The target was a glutaredoxin-family protein from Pseudomonadota, classed among arsenate reductase and related proteins.

Target sequence: MIRQTLIAAALAAAGFAHAGDLKLSVYNADGNSFNVSSVLVTGDKDAVLIDTGFTRADAYRIAAKVLDSGKNLKTIYVSQADPDYYFGASVLKQIFPKAELVAAPEVLAHIKGNVKGKVAFWGPKMGANAPQANRCCRPR

Starting minibinder sequence: DDIDNMSTKQIKKILKILYDLVEIFLKRKGLKDKIPKQKKRYEKAVKNLDSNKKLAKEVINIFIKIILDLSDN

Backbone model:
């Protein structure tokens, strides 16, 4: 009861309480990764990562941004079902195992239906940059 | 802050991504009745983005705080 009221007030009031630093940090992959972007959002203690890159190297560069932020990565959000948004997720989940992987149900369903074929097609072309076992998203 | 250096196209993309995630987290927490207000907030920021970049920054900050507050489980 009291917590539900405080949550509702926090949603209205917290949006106007400007005590902490808010940062966006953008990773832009090159043409070999279809110019995919990944966005790191940081608050006072925590961070949210949006999209995970295509190559393992992309994912390690993104992980370096998370480490440099000094924030606790709470959420990894996959916004689209194409491999350039989610192939890096296995690396990021390995480095940040407590971070929750999130996608919309329809995005997750498309990934689940296509991931085997996408890995079979891209894997031989990517060499050491190919994704390993991919458990990138859970429905929420 | 990177928001001050972003184009309107980049800000619009960030607003959409953040709003979609706000919707996901509100649903997960049983707060679906709060979604219409956040959707109106999002739409107003997008509509006024060319003339009022300050409003877009405020809405981005609101959405980030909602996401971070509701991500804890």
């Amino acid at each position: 009861m009291i917590r539900q009221t405080l949550i509702a007030a926090a949603l209205a009031a917290a949006g106007f309480a400007h005590a902490g630093d808010l940062k966006l940090s953008v990773y832009n992959a090159d043409g070999n990764s279809f110019n995919v972007s990944s966005v790191l959002v940081t608050g006072d203690k925590d961070a949210v990562l949006i999209d995970t890159g295509f190559t393992r190297a992309d994912a390690y560069r993104i992980a370096a941004k998370v480490l440099d932020s000094g924030k606790n990565l709470k959420t990894i959000y996959v916004s689209q079902a194409d491999p350039d948004y989610y192939f890096g997720a296995s690396v990021l989940k390995q480095i940040f195992p407590k971070a929750e992987l999130v996608a919309a149900p329809e995005v997750l369903a498309h990934i689940k239906g296509n991931v085997k074929g996408k890995v079979a097609f891209w894997g031989p072309k990517m060499g050491a940059n190919a994704p390993q076992a991919n458990r990138c998203c859970r429905p929420r | 802050d990177d928001i001050d250096n972003m184009s309107t196209k980049q800000i619009k993309k960030i607003l959409k991504i953040l709003y979609d995630l706000v919707e996901i987290f509100l649903k997960r927490k049983g707060l679906k009745d709060k979604i219409p207000k956040q959707k109106k907030r999002y739409e107003k920021a997008v509509k006024n983005l060319d003339s009022n970049k300050k409003l877009a920054k405020e809405v981005i900050n609101i959405f980030i705080k909602i996401i971070l507050d509701l991500s804890d489980n």

All structures and binding effects described here were predicted computationally, and none was measured.

## Variant 1: R28->Y

R28->Y was predicted to weaken binding severely relative to the starting design. R28, on the binder's first helix, had formed a salt bridge with target E100, despite lying near the like-charged target R140. Tyrosine could not supply that charge pairing, a plausible cause of the loss, although the variant could not be placed reliably on the target.

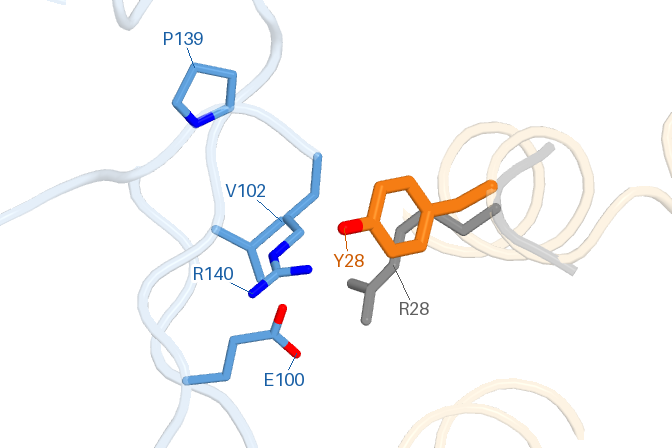
R28->Y overlaid on the earlier pose, with the old side chain in gray, the new one in orange, and target E100, V102, P139 and R140 in blue. These views use one predicted model apiece and draw its polar contacts as dashes; a bond that most other predictions lack is treated as absent in the text.

## Variant 2: R28->H

With R28->H, the modelled interface deteriorated. The binder shifted, and histidine lay against target P105 and R140, hydrogen-bonding to the latter's backbone, while binder M6 reached target V26. These contacts apparently did not make up for the lost salt bridge to target E100.

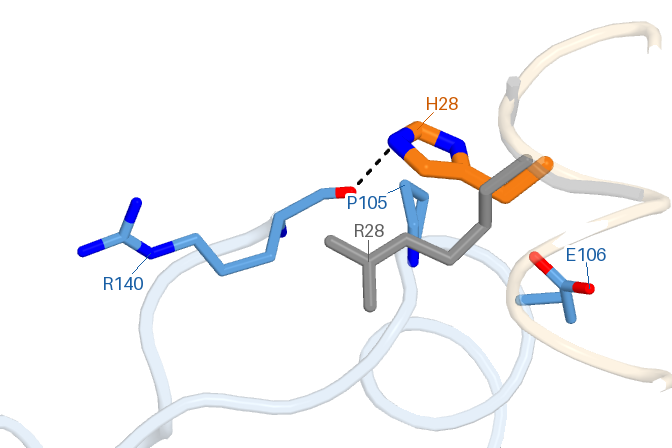
R28->H near target P105, E106 and R140, with the old binder overlaid on the new pose.

## Variant 3: R28->E

R28->E was predicted to be damaging. Reversing the charge might have suited target R140, but it replaced the partner of target E100 with another acid. No dependable binding geometry emerged, so repulsion remained only a possible explanation.

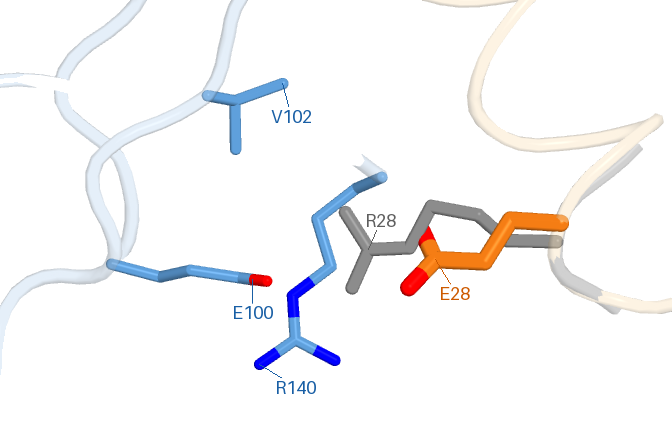
R28->E overlaid on the earlier pose, beside target E100, V102 and R140.

## Variant 4: L31->I

L31->I left predicted binding about the same. This binder loop position had made no consistent target contact. The branched isoleucine met target Q4 and I7, and binder L70 also reached I7, but the added contacts brought no clear benefit and the mutation was not kept.

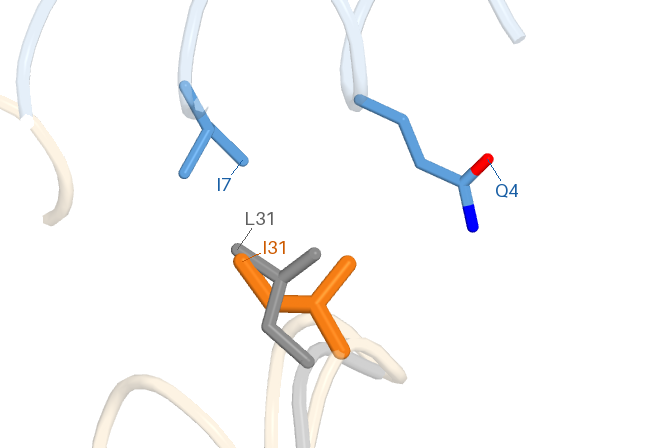
L31->I with target Q4 and I7.

## Variant 5: R28->Q

The R28->Q variant was predicted to bind more weakly. Glutamine retained a fairly long, polar side chain without the charge that had paired with target E100. Its placement was uncertain, but the result suggested that polarity alone was insufficient here.

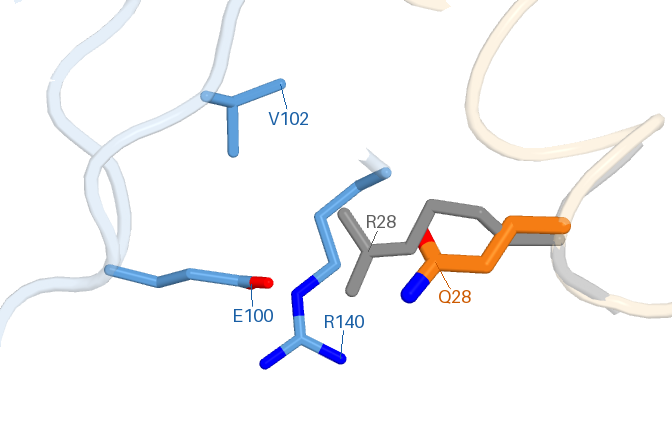
R28->Q overlaid on the earlier pose, beside target E100, V102 and R140.

## Variant 6: R28->D

R28->D was predicted to weaken binding. The short, acidic aspartate could not bridge to target E100, and the model settled on no trustworthy arrangement. Since aromatic, neutral and acidic replacements had all lost ground, arginine's positive charge and reach seemed to be what mattered.

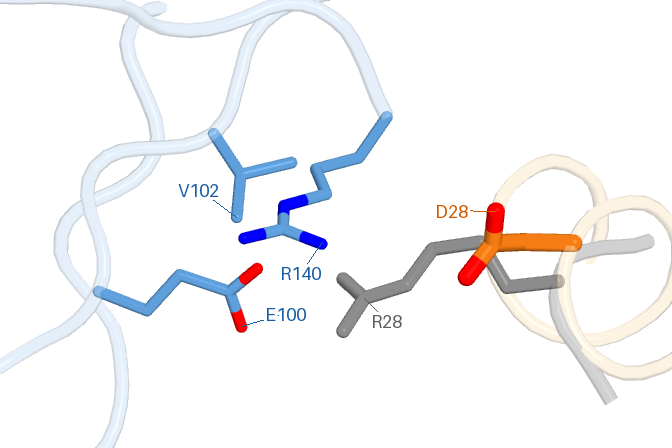
R28->D overlaid on the earlier pose, beside target E100, V102 and R140.

## Variant 7: F25->D

The modelled interface deteriorated with F25->D. In the binder's first helix, phenylalanine had rested on the target strand residues T75 and V102. Aspartate held no lasting contact and the binder moved, probably because a small charged group was a poor substitute for a ring on that largely nonpolar patch.

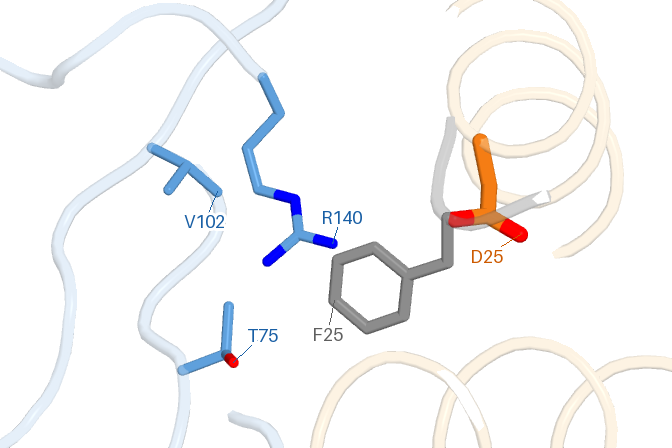
F25->D with target T75, V102 and R140.

## Variant 8: N61->A

N61->A was predicted to be tolerated, without a clear gain. Asparagine in the binder's third helix had leaned on target L22, whereas alanine only grazed target A17, H18, A19 and L22. Elsewhere, binder L31 and L70 met target I7, and binder I62 met target A14. The amide appeared dispensable, but the starting design remained the incumbent.

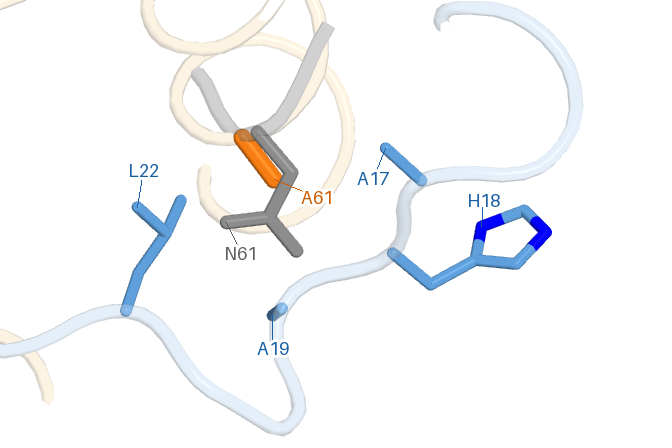
N61->A with target A17, H18, A19 and L22.

## Variant 9: I62->K

I62->K made little difference to predicted binding. Neither side chain at this third-helix position consistently touched the target, which probably explained why a charge was accepted. Binder M6 gained contact with target V26, while binder I17 lost it with target Y77.

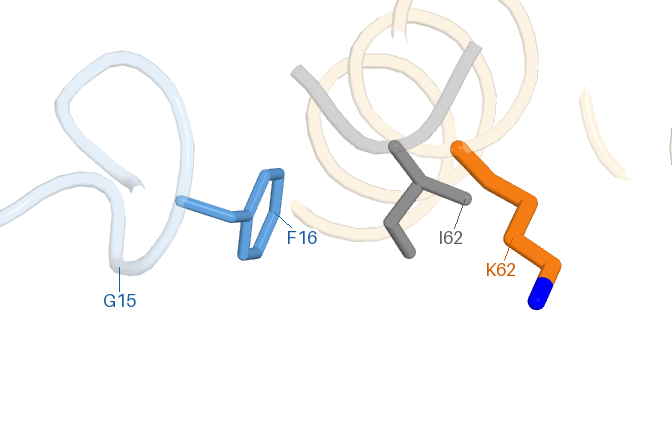
I62->K with target G15 and F16.

## Variant 10: D2->F

D2->F was predicted to be damaging. Aspartate in the binder's N-terminal loop had sat against target L24. Phenylalanine might have seemed a natural partner for leucine, but the variant had no reliable placement, and the contacts left the loss unexplained.

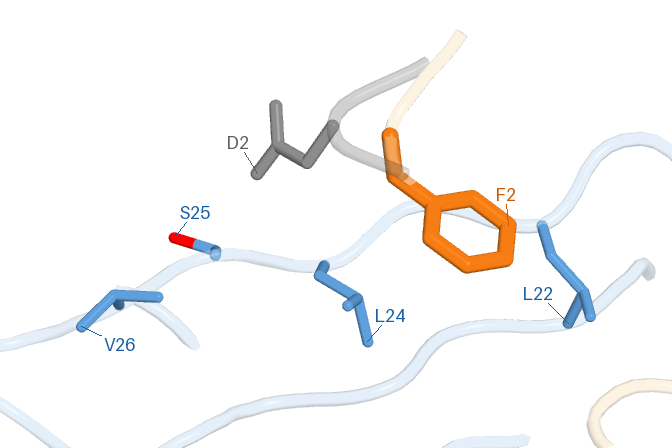
D2->F with target L22, L24, S25 and V26.

## Variant 11: D1->I

With D1->I, the design was predicted to bind more weakly. The binder's terminal aspartate had only brushed target L24. Isoleucine settled against that leucine, but binder I3 lost its own hold there, so the new hydrophobic contact may simply have displaced an existing one.

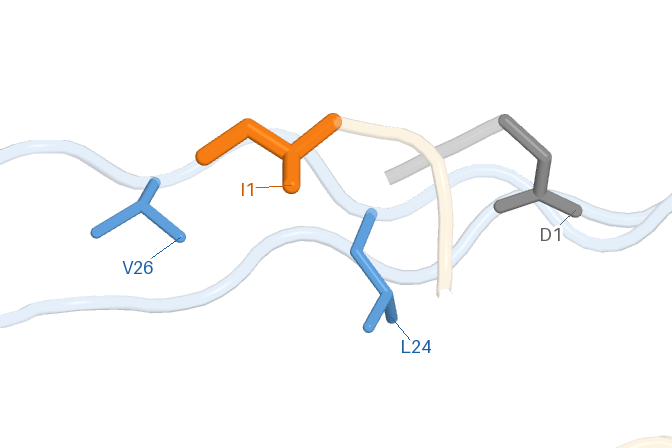
D1->I near target L24 and V26, with the old binder overlaid on the new pose.

## Variant 12: L26->V

L26->V was predicted to be essentially neutral. Neither residue at this first-helix position engaged the target persistently, so shortening the side chain probably cost little. Binder I14 took over from binder I3 against target L24, and the starting design stayed the incumbent.

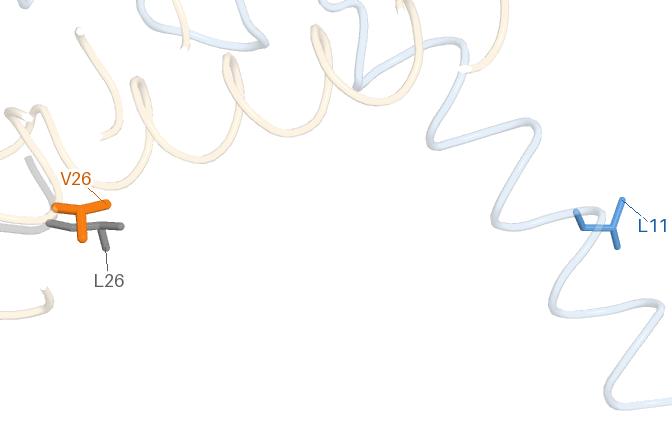
L26->V with target L11.

## Variant 13: I24->Y

I24->Y was predicted to strengthen binding greatly, and this variant became the incumbent. Isoleucine in the binder's first helix had touched target Y77 and A104. Tyrosine kept those neighbours and extended to target V102 and A103, suggesting that a broad ring covered this patch more fully.

The binder also shifted. Its K13 hydrogen-bonded to target S37, its I14 met target L24, and its I17 exchanged target Y77 for V39, while its L68 left target D46. Some of the benefit may have come from this repositioning.

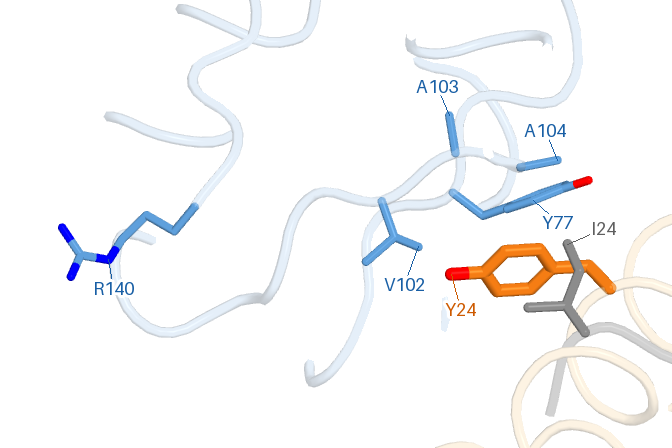
I24->Y with target Y77, V102, A103, A104 and R140.

## Variant 14: R41->K

Added to the new incumbent, R41->K left predicted binding roughly unchanged and was not retained. Arginine in the binder's second helix had only skimmed target L11 and A13, and lysine made no regular contact, consistent with a peripheral position. Binder D1 gained a hydrogen bond to the target V26 backbone without evident benefit.

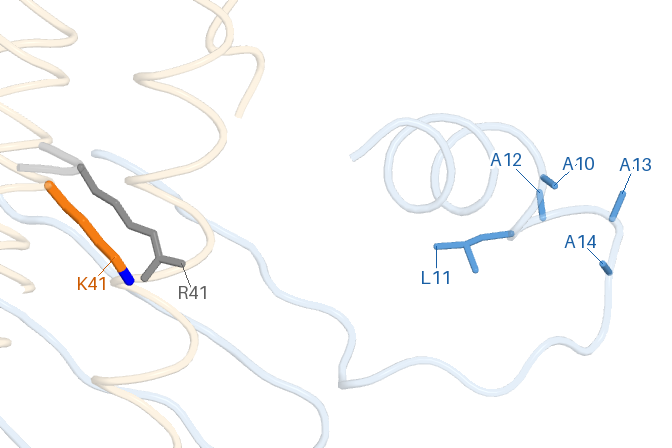
R41->K with target A10 through A14.

## Variant 15: L18->S

The modelled interface deteriorated sharply with L18->S. This first-helix leucine had made only glancing contact with target L24, V41 and I50, and serine made none that persisted. Binder K13 lost its hydrogen bond to target S37, binder I17 left target V39, and binder Y24 left target A103, although binder M6 and I14 gained target V26 and V39, respectively. Such a large penalty suggested that leucine helped seat the helix or support the binder's own core.

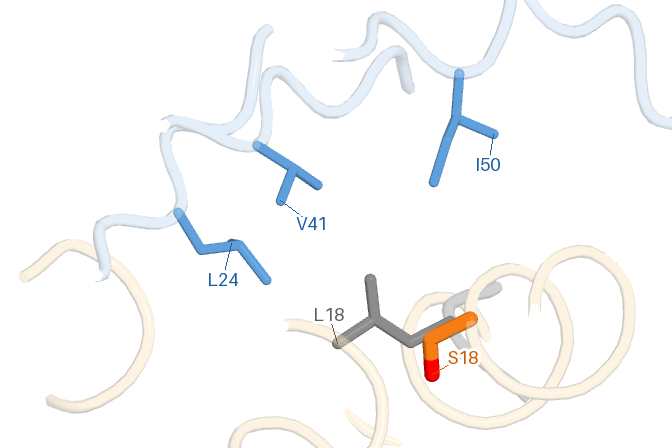
L18->S with target L24, V41 and I50.

## Variant 16: D20->S

D20->S was predicted to be advantageous and joined I24->Y in the incumbent. Aspartate in the first helix had scarcely reached target Y77, whereas serine hydrogen-bonded to it through both backbone and side chain. A small, neutral hydroxyl group apparently fitted better there than a carboxylate. Binder D1 and K13 also gained hydrogen bonds to the backbones of target V26 and N35, respectively, and binder L68 met target V41.

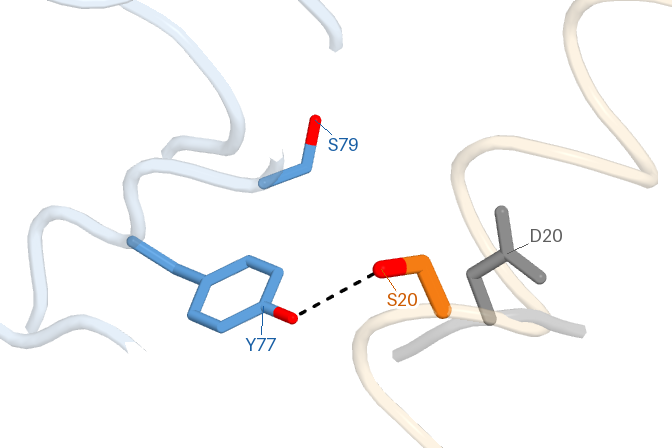
D20->S with target Y77 and S79.

## Variant 17: L18->F

The L18->F variant was predicted to bind far more weakly. In the incumbent, binder L18 rested on target L24, but phenylalanine met target I50 instead and the binder moved. Binder D1 lost its hydrogen bonds to the target L24 and V26 backbones and its contact with target S25, while binder D2 and I3 came against target L24. With serine also damaging, the position seemed to need both leucine's hydrophobicity and its size and shape.

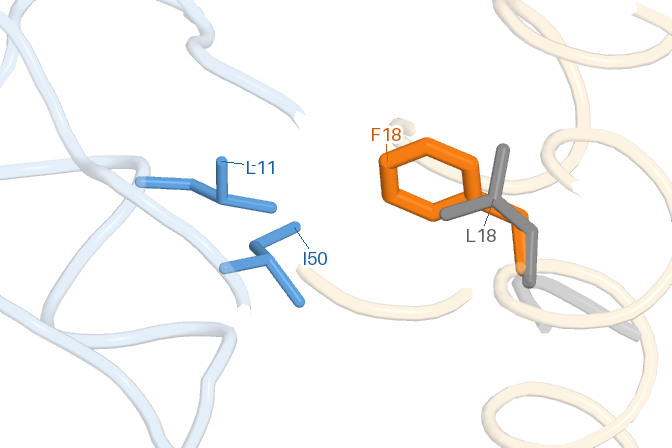
L18->F near target L11 and I50, with the old binder overlaid on the new pose.

## Variant 18: K65->S

K65->S was predicted to be tolerated but did not displace the incumbent. Lysine in the binder's third helix had lain against target A14, a contact the shorter serine gave up. Binder L70 also left target I7, suggesting that this part of the target contributed little.

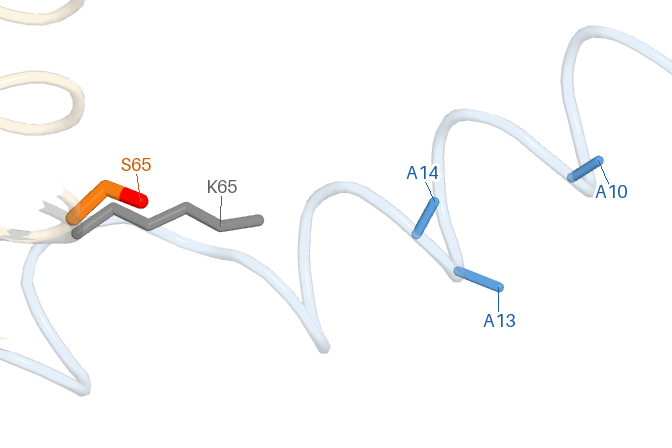
K65->S with target A10, A13 and A14.

## Variant 19: I17->S

With I17->S, the design was predicted to bind more tightly, and the mutation was kept. Isoleucine in the first helix had touched target V39 and I50. Serine retained only I50, and binder K13 lost its hydrogen bond to target S37. These losses did not explain the improvement, though a smaller side chain might have eased crowding.

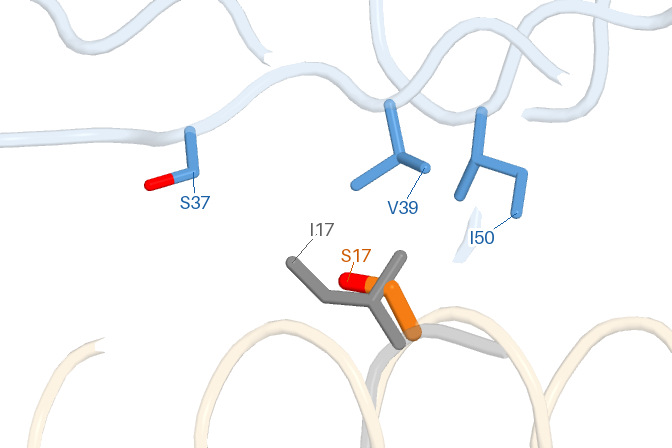
I17->S with target S37, V39 and I50.

## The resulting design and the target's preferences

The best design combined I24->Y + D20->S + I17->S. It was predicted to bind far more tightly than the starting design, and its interface was modelled with confidence.

Final sequence: DDIDNMSTKQIKKILKSLYSLVEYFLKRKGLKDKIPKQKKRYEKAVKNLDSNKKLAKEVINIFIKIILDLSDN

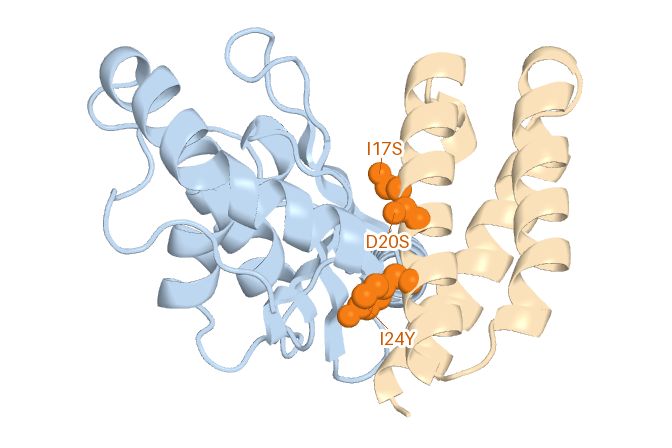
The final complex, with the target in pale blue, the binder in pale orange, and side chains that differ from the start as orange spheres.

The predictions favored a first helix that mixed large and small side chains: a tyrosine at binder position 24 across target Y77 and V102 to A104, a serine at 20 hydrogen-bonding to target Y77, and a serine at 17 beside target I50. They also favored leucine at 18 and an arginine at 28 paired with target E100.

Binder I14 and L21 in the first helix, and I64, I67 and L68 in the third, covered a hydrophobic surface that included target L24, V26, V41, V48 and I50, although these binder positions were never varied. Binder D1, Q10 and K13 added hydrogen bonds.

The changes to avoid, by these predictions, were removing the positive charge at binder position 28, putting a small polar or bulky aromatic residue at 18, replacing F25 with an acid, and making D1 or D2 large and hydrophobic. The substitutions at binder positions 26, 31, 41, 61, 62 and 65 had little predicted effect, even when they added contacts.